Target, the HTH-type transcriptional regulator MhqR from Ferrimicrobium: MQECASSKVKTATLGAFRSLLGAHARLLWQLDLELNASHGLSFADFEVLLHLYSAEGGELRLSELAELALVSRSALSRRIDSLVGQGWVSRRSCPTDRRGTFAVLTETGRMKVDESVVTHDAVLTRMLSKRLGDEDLGTLQKMLDEVVDRE

Starting binder, a 92-residue minibinder: GPFDYLEEGLKLYKKMKDAKDADDALYIYYEMLLTRHEFNRVEAERAEEEEEHHHHHTEEEEEEIRITYAIEDLLEAILPAISKRLMEILDQ

The site comprised a helical stretch of the target around F17, R18, L21, R26 and W29, and an arginine-rich region around R73, S74, R78 and R99. Binder helices 2 and 3 lay against both. All structures and binding outcomes were computed, not measured. Each trial was compared with the baseline, the best design up to that point.

## Trial 1

Carrying E72->L/K84->L, the binder was predicted to bind far worse than the baseline. In helix 3, E72 had hydrogen-bonded to target S72, S74 and the A75 backbone, while K84 rested against target W29. Leucine cannot form those side-chain bonds, but no reliable complex emerged and neither replacement was tested alone.

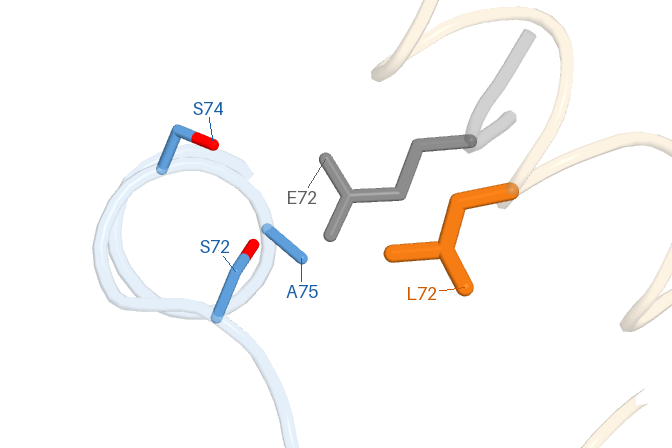
E72->L near target S72, S74 and A75, with the old side chain gray, the new one orange and target residues blue. In every panel, a dashed line is a polar contact in that particular model; the description keeps to bonds found in a majority of the models.

## Trial 2

The sequence containing D73->E bound about as tightly in the model, and the baseline was kept. This helix 3 aspartate had formed a salt bridge with target R78, which the longer glutamate only grazed. That bridge appeared dispensable here.

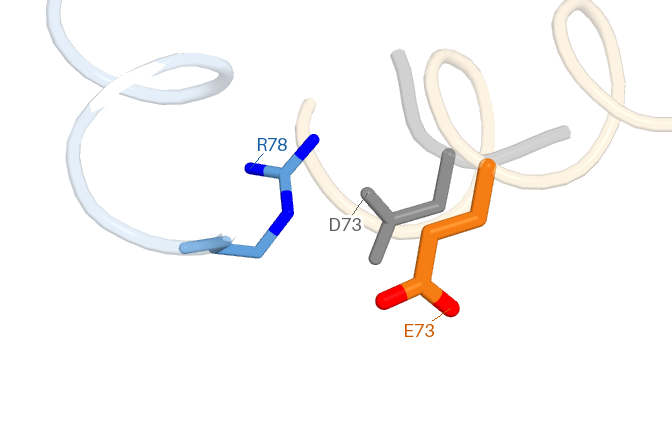
D73->E beside target R78.

## Trial 3

E51->Y/M87->V sharply weakened predicted affinity. E51, in helix 2, had formed salt bridges with target R73 and R99, and M87, in helix 3, had lain against target A25, R26 and W29. Lost charge or valine's shorter reach could explain why the binder was no longer placed reliably.

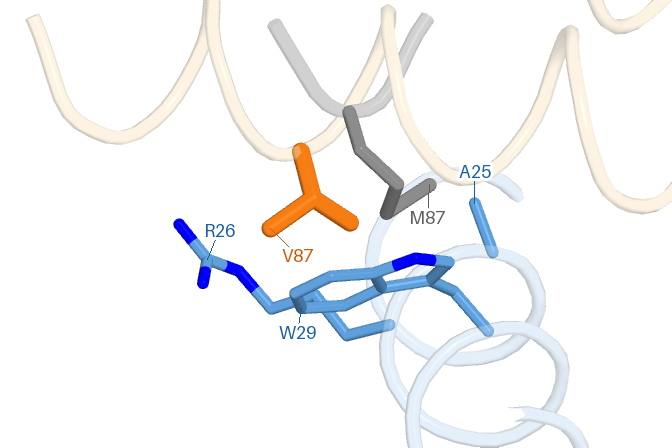
M87->V near target A25, R26 and W29.

## Trial 4

Edited by E72->Q/L90->F, the binder was expected to bind much less strongly. Glutamine kept hydrogen-bonding capacity near target S72 and S74 but removed the charge. Phenylalanine added bulk where L90, late in helix 3, had met target R26. The binding geometry was uncertain, and the effects could not be separated.

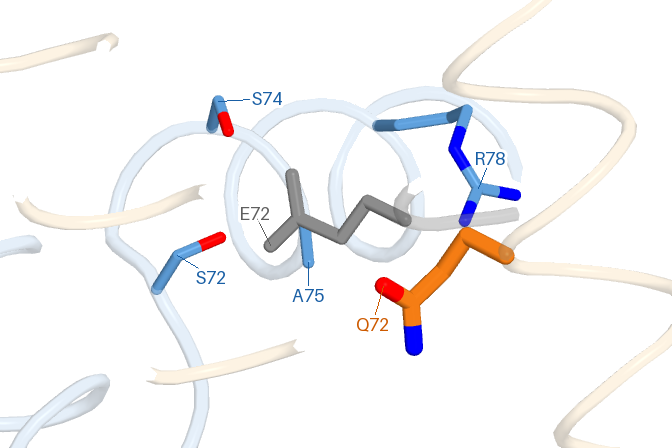
E72->Q with target S72, S74, A75 and R78.

## Trial 5

In the calculations, Y30->T appeared to compromise binding severely, leaving no dependable complex. The helix 2 tyrosine had covered target F17 and L21. Threonine is probably too small to cover this hydrophobic patch.

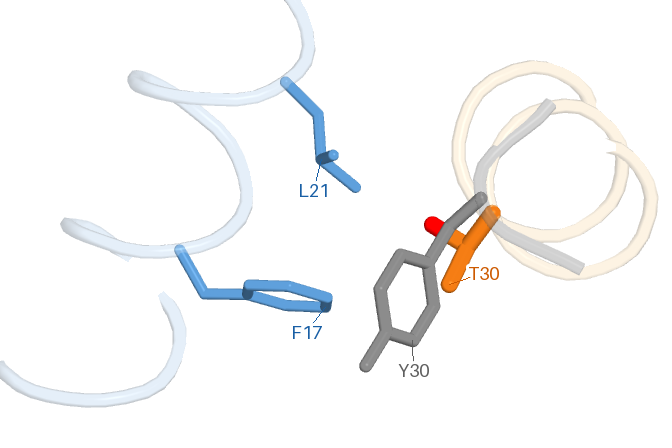
Y30->T facing target F17 and L21.

## Trial 6

With Y27->Q/M87->S, the design was predicted to rank far below the baseline, and its placement was unresolved. Y27, in helix 2, had made no persistent target contact. Suspicion therefore fell on the small, polar serine replacing methionine against target A25, R26 and W29, although Y27->Q may have contributed.

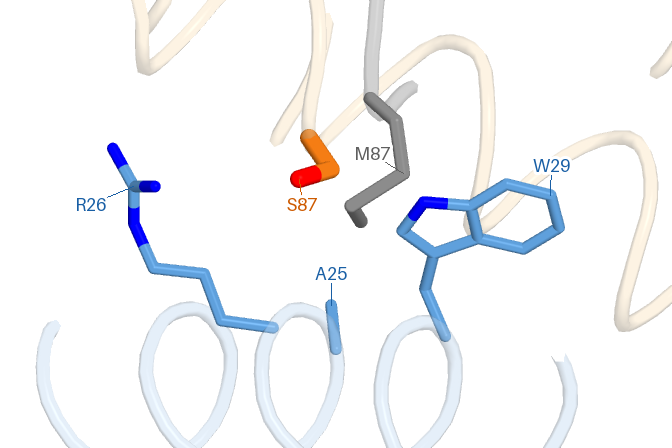
M87->S near target A25, R26 and W29.

## Trial 7

Carrying L90->A, the binder was computed to bind far worse, with no trustworthy arrangement on the target. L90 had both pressed against target R26 and hydrogen-bonded to it through the binder backbone. Alanine retains that backbone, so lost side-chain packing was the likelier cause.

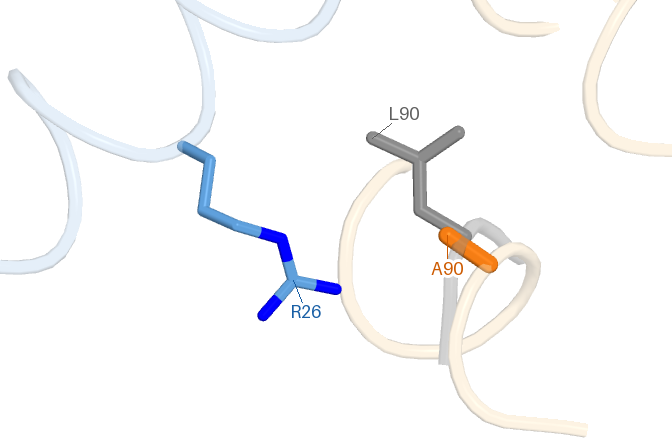
L90->A beside target R26.

## Trial 8

The sequence containing D21->S showed essentially unchanged predicted binding and was not adopted. Neither residue at this loop position contacted the target consistently. Elsewhere, binder L33 gained contact with target H24, and binder E72 lost its hydrogen bond to the target A75 backbone.

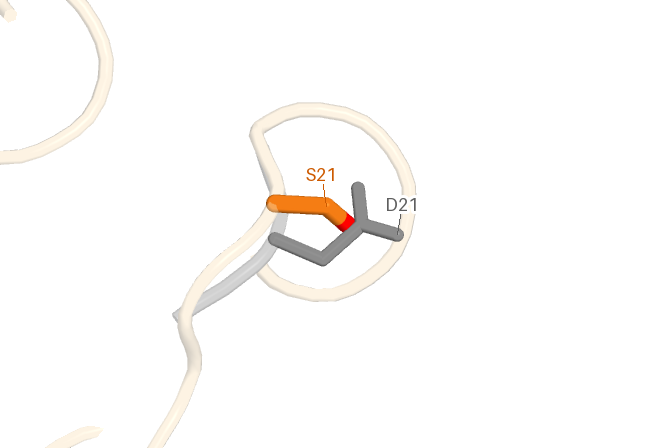
D21->S, with no target residue close enough to draw.

## Trial 9

K84->I/M87->L greatly weakened modelled affinity, and no credible complex was obtained. Both original helix 3 side chains had touched target W29. The replacements were hydrophobic but branched, suggesting that this surface suited long, flexible chains, although either alone could have been responsible.

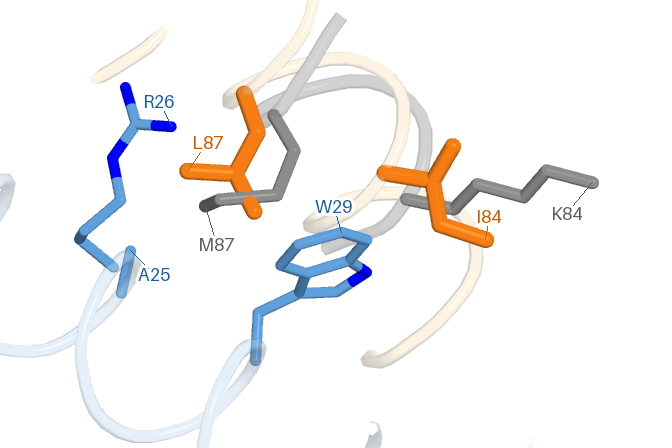
K84->I/M87->L near target A25, R26 and W29.

## Trial 10

Edited by R46->A, the binder was expected to bind about as strongly, so the baseline stood. This helix 2 position had no lasting target contact before or after, consistent with its tolerance of a much smaller side chain.

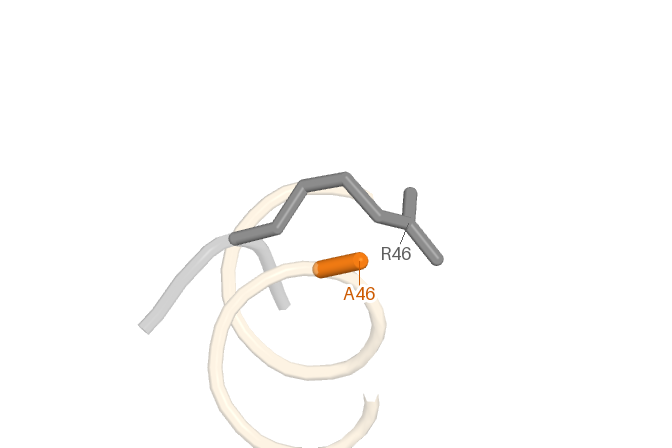
R46->A, with no target residue within drawing range.

## Trial 11

In the model, A47->E/P80->K appeared to boost binding, and this design became the baseline. A47, in helix 2, had made no regular contact, whereas glutamate hydrogen-bonded to the backbone of target R73 and S74 and to the S74 side chain. Binder E72 meanwhile lost its hydrogen bonds in that region.

In helix 3, P80 had brushed target W29, and lysine lightly touched target W29 and D32. The new hydrogen bonds or the removal of a helix-straining proline could each have helped.

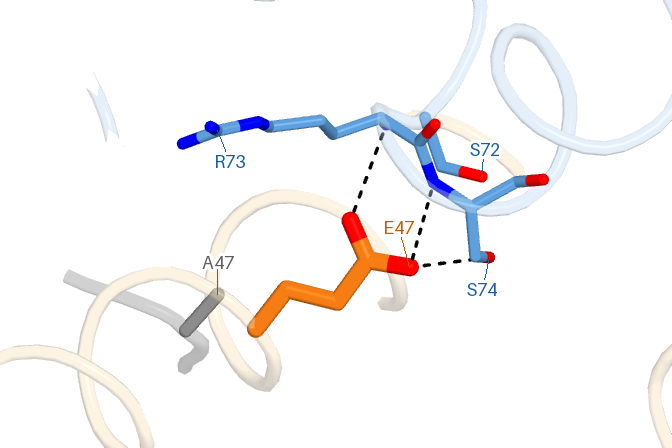
A47->E with target S72, R73 and S74.

## Trial 12

With L26->Y/E72->V, the design was predicted to rank far below the new baseline. In helix 2, tyrosine kept leucine's contacts with target R18 and L21 and also reached target G22. Valine still touched target A75 but lacked the salt bridge that E72 had by then formed with target R78. That loss, or crowding by the ring, may have been responsible.

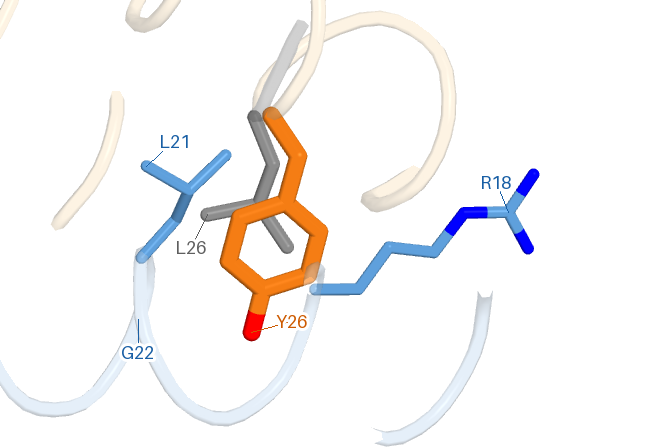
L26->Y against target R18, L21 and G22.

## Trial 13

Carrying E43->Q, the binder was predicted to bind like the baseline, which was retained. Contact between this helix 2 position and target S72 became marginal, while binder E51 gained packing against target R99. The charge at position 43 seemed unnecessary.

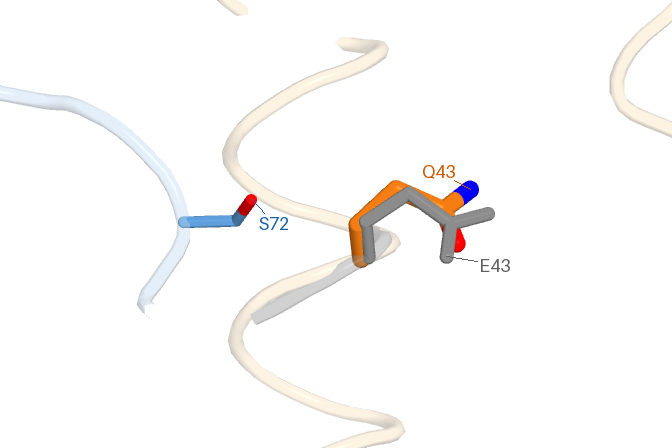
E43->Q beside target S72.

## Trial 14

The sequence containing Y27->W bound with about the same computed tightness and was set aside. In this baseline, Y27 rested on target F17. The larger tryptophan also reached target L14, without evident benefit.

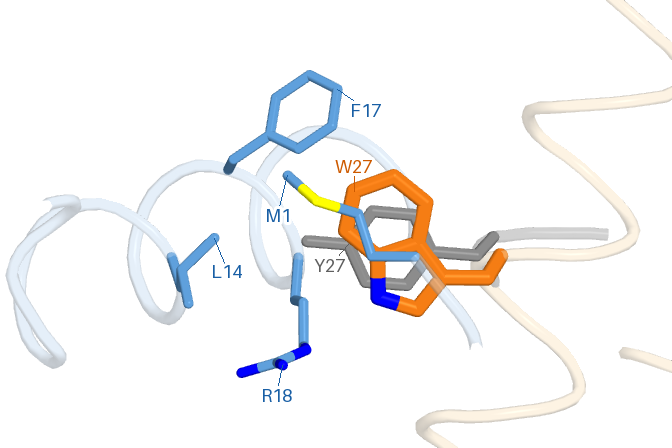
Y27->W near target L14, F17 and R18.

## Trial 15

Y27->D/N40->L left predicted affinity roughly as it was, and neither replacement was kept. Aspartate traded contact with target F17 for a salt bridge to target R18. Further along helix 2, leucine settled against target V71, where asparagine had only skimmed target L70 and V71. Binder Y29 lost its hydrogen bond and packing with target H24, so gains and losses may have cancelled.

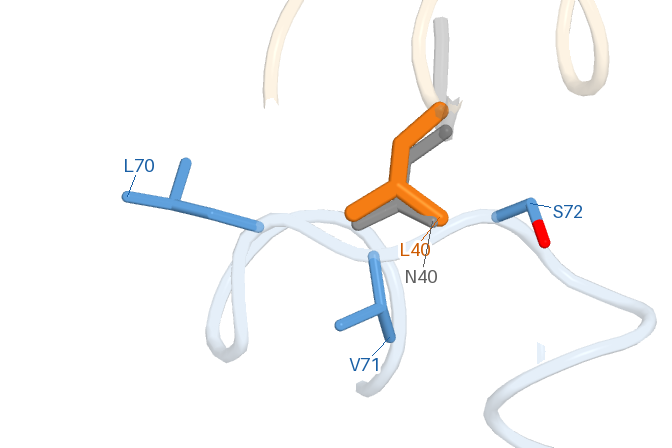
N40->L near target L70, V71 and S72.

## Trial 16

Edited by Y69->L, the binder was expected to bind more strongly, and it became the baseline. In helix 3, tyrosine had lain against target S74 and R78. Leucine kept those contacts, took over the contact with target A75 from binder E72, and hydrogen-bonded to target R78 through its backbone. The smaller side chain may have let the helix seat more closely.

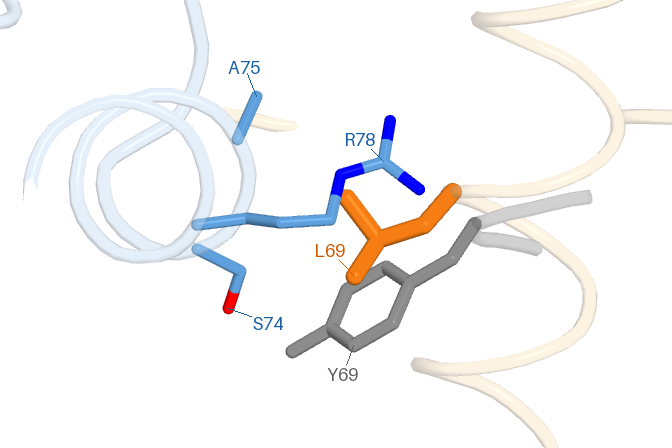
Y69->L against target S74, A75 and R78.

## Trial 17

According to the calculations, L26->F/E51->R appeared to compromise binding severely. Phenylalanine, like tyrosine earlier, added target G22 to the contacts with target R18 and L21. E51 had formed a salt bridge with target R73 and a backbone hydrogen bond with target R99, whereas arginine placed positive charge near both. Repulsion was a plausible cause, though the ring could not be excluded.

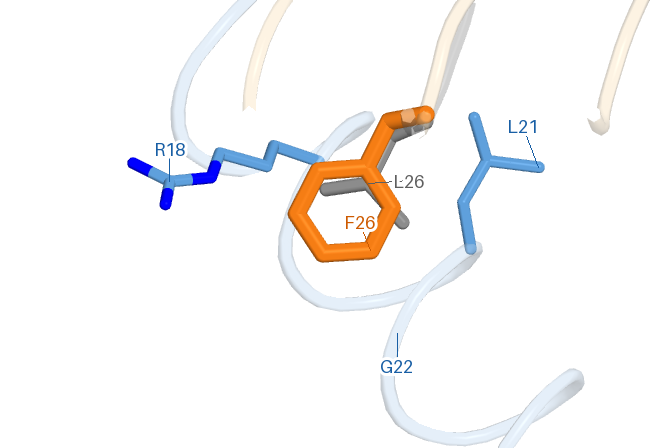
L26->F against target R18, L21 and G22.

## Trial 18

With L26->I/E48->D, the design was predicted to rank above the baseline, and both replacements were kept. Isoleucine retained contact with target L21 and exchanged target R18 for G22. In helix 2, E48 had sat near the like-charged target E67, while the shorter aspartate formed a salt bridge with target R73. Binder E47 also gained contact with target S72. Better charge pairing offered an explanation, but neither replacement was isolated.

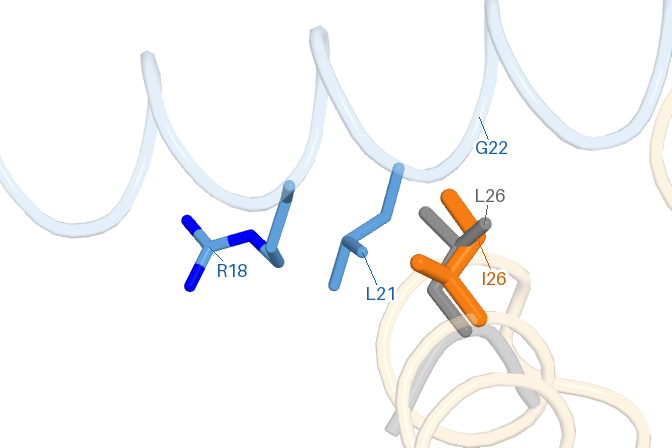
L26->I near target R18, L21 and G22.

## Final design and target preferences

The best design came from trial 18 and carried L26->I/A47->E/E48->D/Y69->L/P80->K. It was predicted to bind far better than the starting binder, with a confidently modelled interface.

Final sequence: GPFDYLEEGLKLYKKMKDAKDADDAIYIYYEMLLTRHEFNRVEAEREDEEEEHHHHHTEEEEEEIRITLAIEDLLEAILKAISKRLMEILDQ

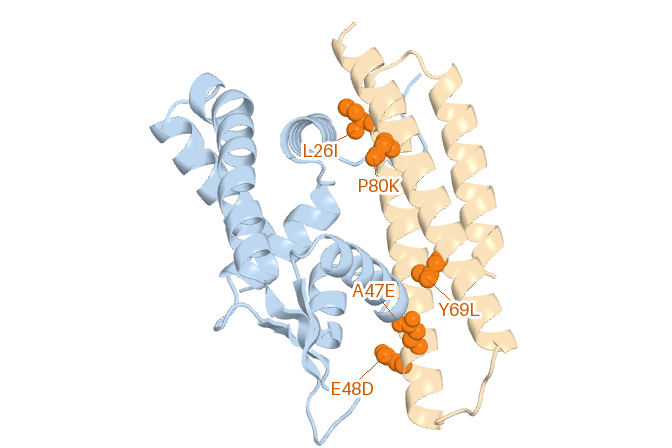
The final complex, with the target pale blue, the binder pale orange and side chains that differ from the start as orange spheres.

On the target's first helical stretch, the predictions favored keeping the large ring of binder Y30 over target F17 and L21, and binder L90 against target R26. Shrinking either alone was highly damaging. Paired trials also supported an aliphatic residue at binder position 26 and the flexible K84 and M87 beside target W29. Binder D23, K80 and D91 flanked this surface with salt bridges to target R18, D32 and R26, respectively.

In the arginine-rich region, the predictions favored acidic binder side chains: E47 at target R73 and S74, D48 at target R73, E51 at target R73 and R99, and E72 at target R78. Leucine was preferred to tyrosine at binder position 69, while positions 21, 27, 43, 46 and 73 tolerated the single replacements tried.

The predictions argued against removing the negative charge at binder positions 51 and 72, placing aromatic rings at 26, and shortening or branching the side chain at 87, although each of these was tested only alongside another replacement.